Reading an antibody interface on a Deferribacterales response regulator

The binder, an antibody Fv, covers a helix and a neighbouring loop on a response regulator from Deferribacterales. This surface mixes small and branched hydrophobic side chains with lysine and arginine.

Target sequence: MTKDLSSLSILYVEDESVTRMAVTRVLQKRVGNIYPAKDGKEGLSMFLEHRPDMVLTDLQMPVMDGWEMISEIRKVAPAVPIIVISAYEYDNSDRTVSDSIVKPVIKDTLFEKIECCSK

Starting design: VH: QVHLVQSGAEVKEPGSSVTVSCKASGGDFFEDAYSWVRQAPGQGLEWMGGILLLVGTATSAQRFQGRVTFTADESTTTVYMDLSSLRSDDTAVYYCARGDWFIFSRGRIIIFYLTDSWGQGTLVTVSS VL: EIVMTQSPATLSLSSGERATLSCRASRSVGRQLAWYQQKPGQAPRLLIYDASKLATGFSARFAGSGSGTEFTLTISSLQSEDSAIYYCQQNYNQPPLTFGQGTKVEIK

A model of the two together, with the target as the first chain:
């Protein structure tokens, strides 16, 4: 069953502009609010301002990498769902993140992870 | 449910050009990727390239660069393959296929995923 | 470009036998490997994606396995409707997508 995501807000952090635009547009079709950010600094600023329900982030970014941003978010929102996107399988043994998506990101997989993490 | 309907068979002279159309219904025309795959008689499958309207870009396999163009018309939900300078070894069935996509880091490379949504094929015969 | 090599070219078996089809990539493709079934006069049908996931509409008699450079499609009990050409195809990290040359499966 497809969950209703129309009240969900997501911070989406991705440094590559074409990817950020494409994924944001796909998310906008089902998700209530999307806050796209180009790096960890902007992502953290948007998180503090908007307190989104969920974070979706690429791990490697030029200004503040995804791990630095996640660390700062956890100081103020220890339970917020965070899904990371990476080139490699991620060992979540320290339980820092809620889930991960190994590239390439396929629309069905993206929404499956969002639905699973959204309560 | 995705449906792809292609234009009819064509017989062409060497040196001419052909346009094959593929009308899509169902699905999300703007956000889905479209690939073209051909198959010469008795031969295997060969990916020619594809288009993704969402990012406004098309990619072709190197062996077709300079001869093939992929376009799309969002208002009619139709994708097109134009192949020029036809040779007898271009005789093949040309398939369009709808699929998913991934943009590799840095936005330079679109990876096209082929799915179960294929057109019926269009035979293009280039007379010898 | 990544070259996909299939073996054998033709596999002639009796109904009920186990068919094993091999696909080798010239470089690692991770798990970005699909299998297609094509019957005469028809478009290919997606059979296996992500190396091992069965597509909708196919029997669990079909199973895919492998990663990296070596992949296998297995048909556990060959039925007459399984007579077709099977193609492997990679979609790893850069164009072009490439197909193997195909394995024809026949019922004796």
């Amino acid at each position: 069953m497809t969950k209703d995501l129309s009240s969900l807000s997501i911070l989406y952090v991705e440094d590559e502009s074409v990817t950020r635009m494409a994924v944001t547009r796909v998310l906008q079709k089902r998700v209530g609010n999307i806050y796209p950010a180009k790096d960890g600094k902007e992502g953290l600023s948007m998180f503090l301002e908007h307190r989104p329900d969920m974070v979706l982030t690429d791990l490697q970014m030029p200004v503040m990498d995804g791990w630095e941003m996640i660390s700062e978010i956890r100081k103020v929102a220890p339970a917020v769902p965070i899904i990371v996107i990476s080139a490699y399988e991620y060992d979540n043994s320290d339980r820092t993140v809620s889930d991960s998506i190994v590239k390439p990101v396929i629309k069905d997989t993206l929404f499956e992870k969002i639905e699973c993490c959204s309560k | 449910q995705v449906h792809l309907v292609q234009s009819g068979a064509e017989v062409k002279e060497p040196g001419s050009s052909v346009t094959v159309s593929c009308k899509a219904s169902g699905g999300d025309f703007f956000e889905d990727a479209y690939s073209w795959v051909r198959q010469a008689p008795g031969q295997g499958l060969e990916w020619m390239g594809g288009i993704l309207l969402l990012v406004g870009t098309a990619t072709s396999a190197q062996r077709f660069q300079g001869r093939v163009t992929f376009t799309a018309d969002e208002s009619t939900t139709t994708v097109y393959m134009d192949l020029s300078s036809l040779r007898s070894d271009d005789t093949a069935v040309y398939y369009c296929a709808r699929g998913d996509w991934f943009i590799f880091s840095r936005g330079r490379i679109i990876i096209f995923y082929l799915t179960d949504s294929w057109g019926q094929g269009t035979l293009v015969t280039v007379s010898s | 470009e990544i070259v996909m090599t299939q073996s054998p070219a033709t596999l002639s078996l009796s109904s009920g036998e186990r068919a094993t089809l091999s696909c080798r990539a010239s470089r690692s493709v991770g798990r970005q490997l699909a299998w297609y079934q094509q019957k005469p006069g028809q478009a290919p049908r997606l059979l296996i994606y992500d190396a091992s996931k069965l597509a909708t509409g196919f029997s669990a008699r079909f199973a895919g396995s492998g990663s990296g450079t070596e992949f296998t499609l297995t048909i556990s009990s060959l039925q007459s409707e399984d007579s077709a050409i099977y193609y492997c195809q990679q979609n790893y990290n850069q164009p072009p997508l490439t197909f193997g040359q195909g394995t024809k499966v026949e019922i004796k």

Binder residues always carry VH or VL, and unlabelled residues are the target's. Numbering runs sequentially along each chain, following no antibody scheme. At the start, CDR-H1 and CDR-H2 lie against the helix between Val18 and Lys29, while CDR-H3 reaches both the helix and the stretch from Lys103 to Lys107. VL Gln32 rests on Pro104.

All structures and binding changes here are computed predictions, not measurements. Each trial mutates the parent, meaning the best design so far.

Trial 1. VH Phe102 packs against Lys103, Pro104 and Val105. Should VH Phe102 to Tyr be considered a predicted gain of binding? Result: No, predicted binding is neutral, and the parent stays. The tyrosine lies on Pro104 and Ile106. VH Ile103 gains a backbone hydrogen bond with Val105, while VL Gln32 leaves Pro104. These and other small rearrangements apparently cancel out.

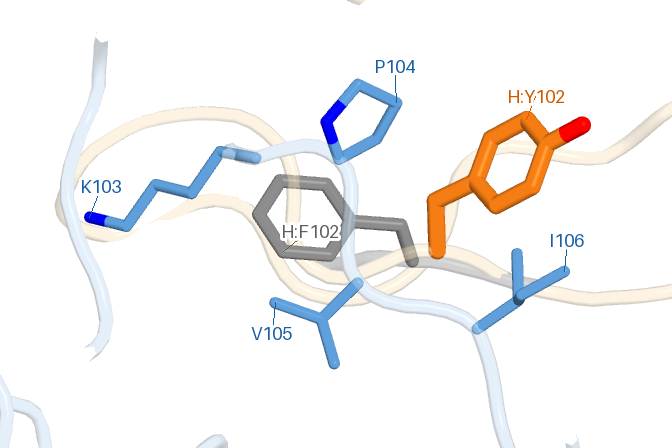
VH Phe102 to Tyr beside Lys103, Pro104, Val105 and Ile106, with the old side chain gray, the new one orange and target residues blue. In every panel, a dashed line is a polar contact in that particular model; the text counts only contacts that most of the models share.

Trial 2. The backbone of VH Gly107 hydrogen-bonds to Glu16. Is the VH Gly107 to Leu variant expected to bind more tightly or more loosely than the parent? Result: More loosely, by prediction, so it is dropped. The model cannot place this variant with confidence. Glycine allows close approaches and unusual backbone angles, and the loop may need either here.

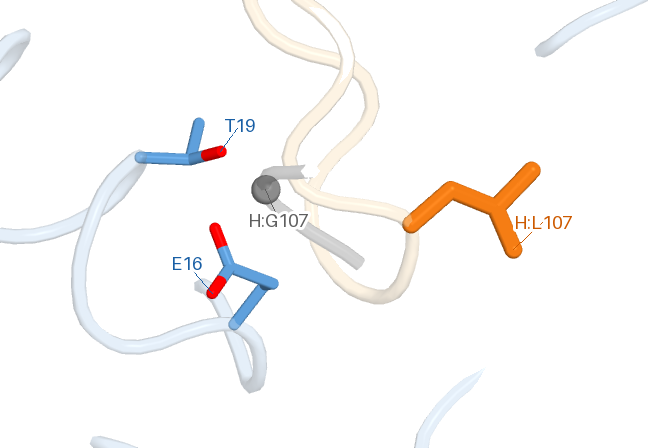
VH Gly107 to Leu, laid onto the parent's pose, with Glu16 and Thr19.

Trial 3. VH Leu54, in CDR-H2, sits against Ala22 and Arg25. What is your best estimate: does VH Leu54 to Gln strengthen, weaken or preserve binding? Result: It weakens predicted binding and is not kept. No reliable pose emerges, but a polar amide is probably a poor partner for an alanine and the hydrocarbon stem of an arginine.

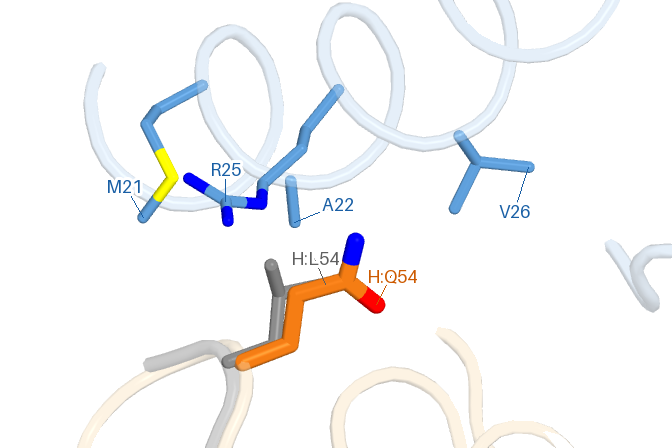
VH Leu54 to Gln, laid onto the parent's pose, with Met21, Ala22, Arg25 and Val26.

Trial 4. The parent still has VH Phe102 on Lys103, Pro104 and Val105. Does VH Phe102 to Trp count as a computed gain of binding? Result: No, computed binding is about the same, and the parent is unchanged. The larger ring meets Val23, Val105, Ile106 and Leu110. This hydrophobic patch seems to accept different aromatics without rewarding extra size.

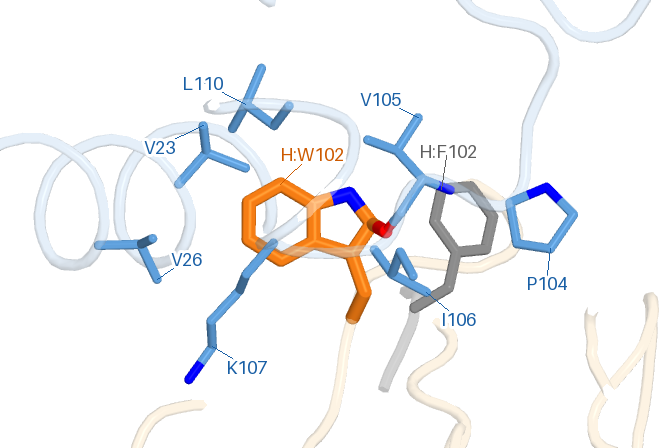
VH Phe102 to Trp among Val23, Val26, Pro104, Val105, Ile106, Lys107 and Leu110.

Trial 5. VH Phe104, in CDR-H3, has no lasting contact with the target. Would you expect VH Phe104 to Asp to bind more tightly or more loosely? Result: Far more tightly in the prediction, and it becomes the parent. The aspartate only grazes Lys103 and Pro104. Elsewhere, VH Glu31 gains a salt bridge with Arg30, VH Leu54 reaches Val26 and VH Trp101 meets Lys107, while a little packing on Pro104 and Ile106 is lost. Replacing an idle hydrophobic ring with an acid may suit this basic surface or settle the loop.

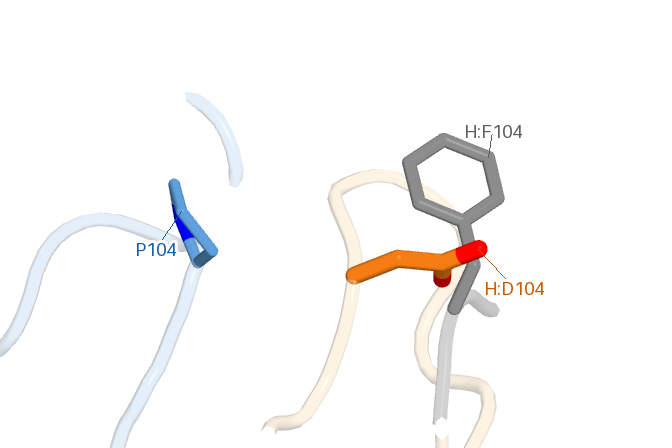
VH Phe104 to Asp beside Pro104.

Trial 6. VH Ile109 packs on Thr19 and Ala22 of the helix. By your estimate, does VH Ile109 to Asn strengthen, weaken or preserve binding? Result: It greatly weakens predicted binding and is discarded. The asparagine holds no steady contact, and the binder shifts. Despite some new packing, VH Phe30 leaves Arg25, VH Trp101 leaves Val26 and VH Glu31 loses its salt bridge with Arg30. The isoleucine probably anchors CDR-H3 to the helix.

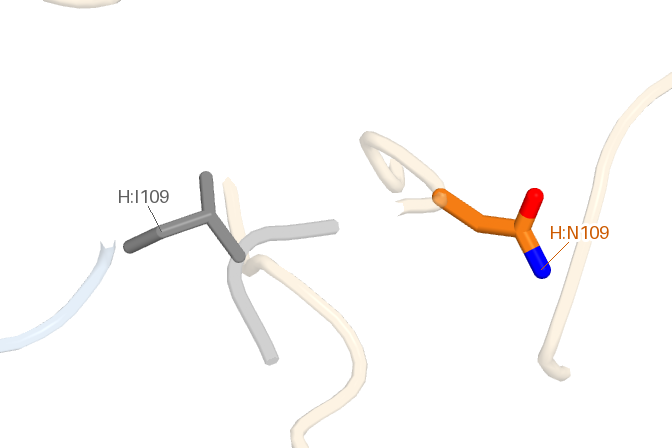
VH Ile109 to Asn, with the parent laid onto the new pose and no target residue near enough to draw.

Trial 7. VH Ser105 only brushes Ala87 and Lys103. Should VH Ser105 to Lys be considered a predicted gain of binding? Result: Yes, it gains predicted binding and is carried forward. The new lysine packs against Lys103. Although both are positive, their long hydrocarbon stems can touch while the charged tips point apart, which may explain the benefit.

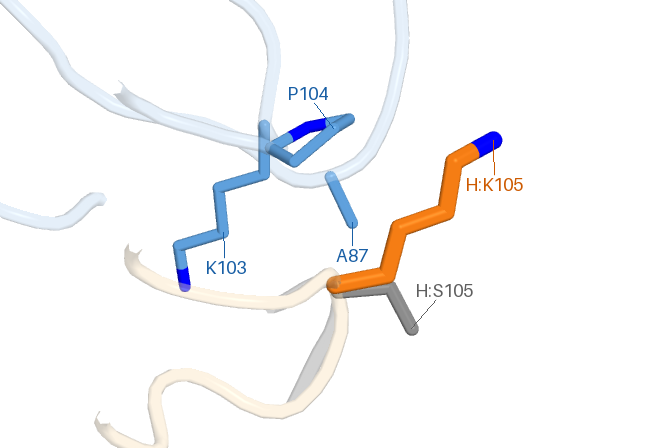
VH Ser105 to Lys near Ala87, Lys103 and Pro104.

Trial 8. VH Asp28 forms a salt bridge with Lys29. VH Leu54 packs on Ala22, Arg25 and Val26, and its backbone hydrogen-bonds to Arg25. With VH Asp28 to Pro and VH Leu54 to Tyr together, is binding expected to be tighter or looser? Result: Far looser in the model, so neither is kept. The tyrosine retains the leucine's contacts, but the proline makes no steady ones. VH Glu31 also loses its salt bridge with Lys29, although VH Asp32 gains one with Lys107. Lost charge pairing is a plausible cause, but the mutations cannot be judged separately.

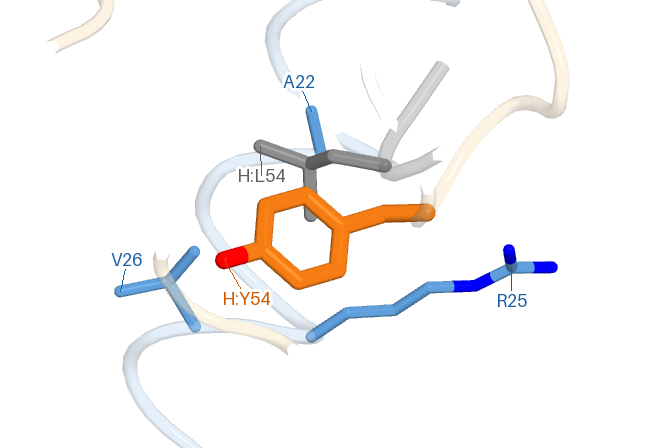
VH Leu54 to Tyr against Ala22, Arg25 and Val26.

Trial 9. VH Val55 rests on Val18 and Met21, and VH Phe102 now on Pro104 and Ile106. Would you estimate that VH Val55 to Phe with VH Phe102 to Met strengthens, weakens or preserves binding? Result: The pair sharply weakens predicted binding, and the parent stays. The placement is too uncertain to read contacts. The new ring might crowd the helix, or methionine might poorly replace a flat aromatic.

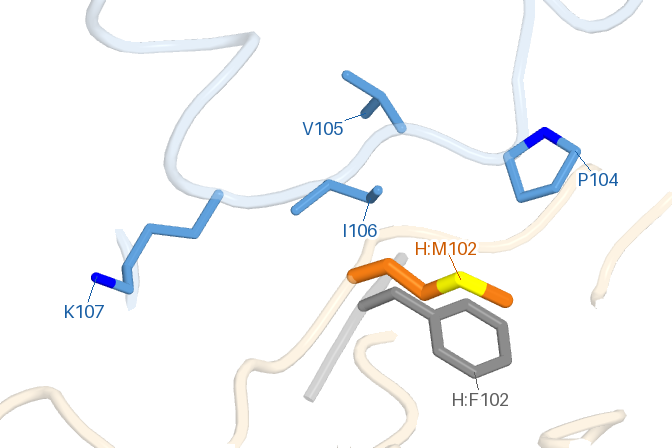
VH Phe102 to Met with Pro104, Val105, Ile106 and Lys107.

Trial 10. VH Phe102 lies on Pro104 and Ile106, while VH Ile110 has no stable target contact. Is VH Phe102 to Tyr with VH Ile110 to Ser a computed gain of binding? Result: Yes, computed binding improves, and this is the new parent. The tyrosine keeps the same partners and the serine finds none, so contacts do not explain the gain. Tyrosine alone was neutral in trial 1, which hints at a role for the serine, but that parent was different.

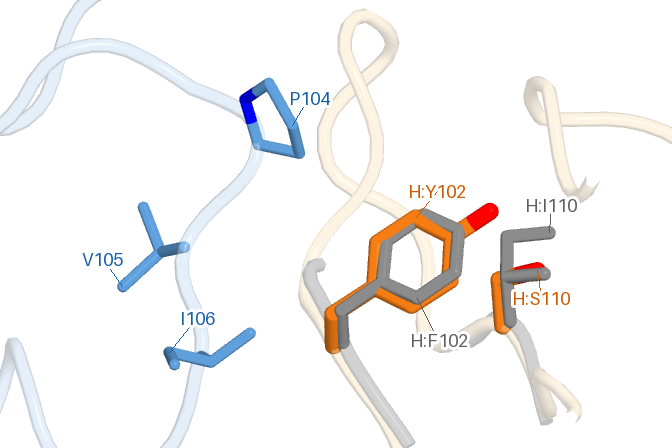
VH Phe102 to Tyr and VH Ile110 to Ser, with Pro104, Val105 and Ile106.

Trial 11. VH Phe30 packs on Arg25. VH Ile103 packs on Thr19 and Val105 and makes a backbone-to-backbone hydrogen bond with Val105. Should VH Phe30 to Gly with VH Ile103 to Leu bind more tightly or more loosely? Result: Much more loosely, by prediction, and both are dropped. Glycine leaves Arg25 behind. The leucine keeps its hold on Val105 but loses Thr19, which gains a hydrogen bond from the VH Ile109 backbone. Either loss of packing could be responsible.

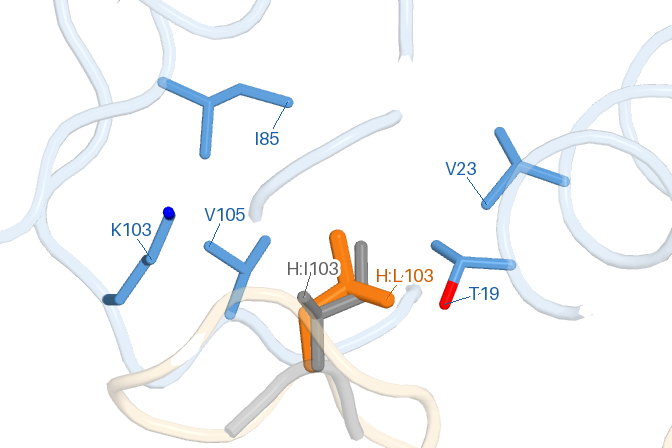
VH Ile103 to Leu among Thr19, Val23, Ile85, Lys103 and Val105.

Trial 12. VH Asp104 lightly touches Lys103 and Pro104. What is your estimate for VH Asp104 to Val: stronger, weaker or preserved binding? Result: Much weaker, by this prediction, so the aspartate stays. The valine's backbone hydrogen-bonds to Lys103, but VH Trp101 loses Lys107 and VH Ile109 loses Ala22. Aspartate has now outperformed both phenylalanine and valine, suggesting that charge or polarity matters more here than direct contact.

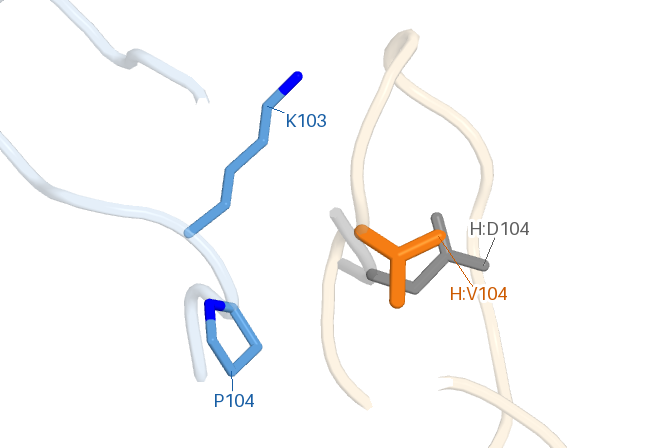
VH Asp104 to Val beside Lys103 and Pro104.

Trial 13. VH Asp28 still pairs with Lys29. Should VH Asp28 to Lys be considered a predicted gain of binding? Result: No, it loses predicted binding and is set aside. The lysine sits near the like charge of Arg30. VH Glu31 also loses its salt bridge with Lys29, and a new one between VH Asp100 and Lys107 apparently cannot compensate. This end of the helix seems to prefer an acidic partner.

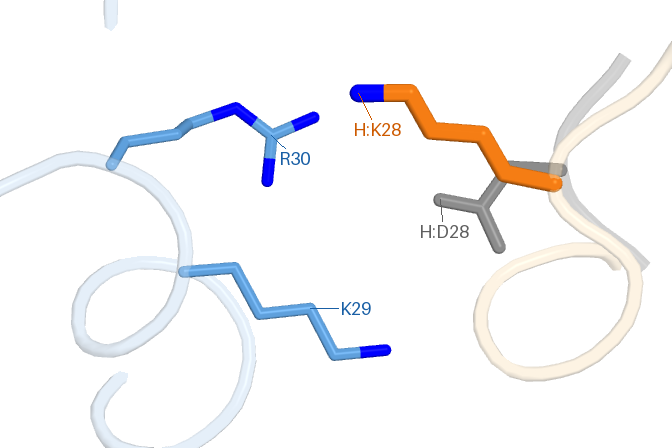
VH Asp28 to Lys near Lys29 and Arg30.

Trial 14. VH Ile109 now covers Val18, Thr19 and Ala22. Is VH Ile109 to Ser expected to bind more tightly or more loosely? Result: Far more loosely in the model, and the parent stands. Serine scarcely reaches those residues, and VH Trp101 loses Lys107, although VH Ile103 picks up Lys103. As with asparagine, a polar side chain probably cannot replace the isoleucine's hydrophobic bulk.

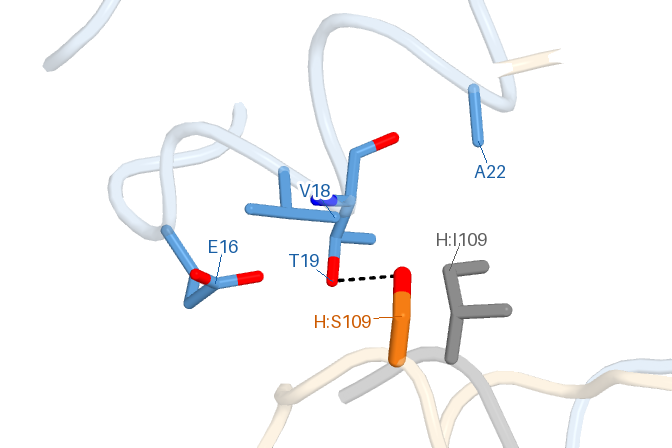
VH Ile109 to Ser with Glu16, Val18, Thr19 and Ala22.

Trial 15. VH Glu31 packs on Val26 and Lys29 and forms salt bridges with Lys29, Arg30 and Lys107. The VH Gly107 backbone now hydrogen-bonds to Thr19. By your estimate, does VH Glu31 to Leu with VH Gly107 to Pro strengthen, weaken or preserve binding? Result: It greatly weakens predicted binding, and neither is kept. The leucine touches only Ala22, the proline has no steady partner, and VH Val55 comes away from Val18 and Met21. Leucine cannot pair with charges, and proline is rigid and lacks a backbone NH, so both may contribute.

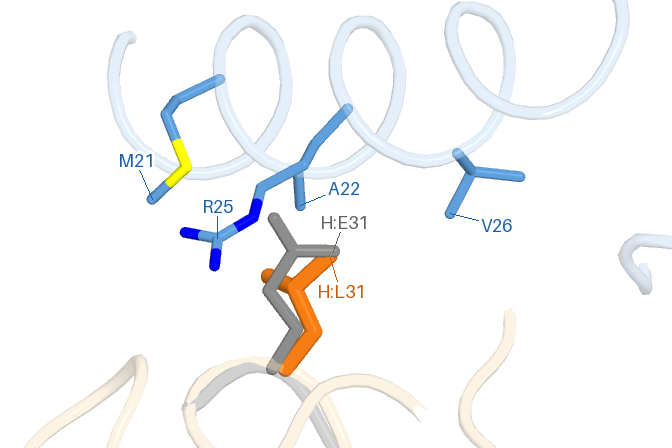
VH Glu31 to Leu, with the parent laid onto the new pose, near Met21, Ala22, Arg25 and Val26.

The best design overall comes from trial 10 and carries VH Phe102 to Tyr, Phe104 to Asp, Ser105 to Lys and Ile110 to Ser. It is predicted to bind far better than the start, with a confidently modelled interface made by VH.

Final design: VH: QVHLVQSGAEVKEPGSSVTVSCKASGGDFFEDAYSWVRQAPGQGLEWMGGILLLVGTATSAQRFQGRVTFTADESTTTVYMDLSSLRSDDTAVYYCARGDWYIDKRGRISIFYLTDSWGQGTLVTVSS VL: EIVMTQSPATLSLSSGERATLSCRASRSVGRQLAWYQQKPGQAPRLLIYDASKLATGFSARFAGSGSGTEFTLTISSLQSEDSAIYYCQQNYNQPPLTFGQGTKVEIK

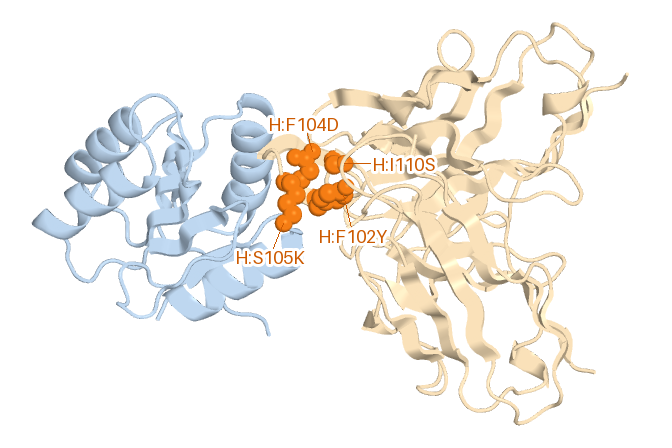
The final complex, with the target pale blue, the binder pale orange and the mutated side chains as orange spheres.

The predictions favor hydrophobic cover along the target's helix, from VH Ile109 on Val18, Thr19 and Ala22 and from VH Leu54 on Ala22, Arg25 and Val26. VH Phe30, Val55 and Trp101 extend this cover, though none is tested alone. Lys29, Arg30 and Lys107 appear to want acidic partners, supplied by VH Asp28 and VH Glu31.

Along the target's loop, the predictions favor an aromatic at VH 102, the backbone pairing of VH Ile103 with Val105, and lysine over serine at VH 105. Aspartate is preferred at VH 104 despite its light contact, and glycine at VH 107. The changes to avoid are polar replacements at VH 54 or 109, a positive charge at VH 28, a hydrophobic side chain at VH 104, and bulk at VH 107.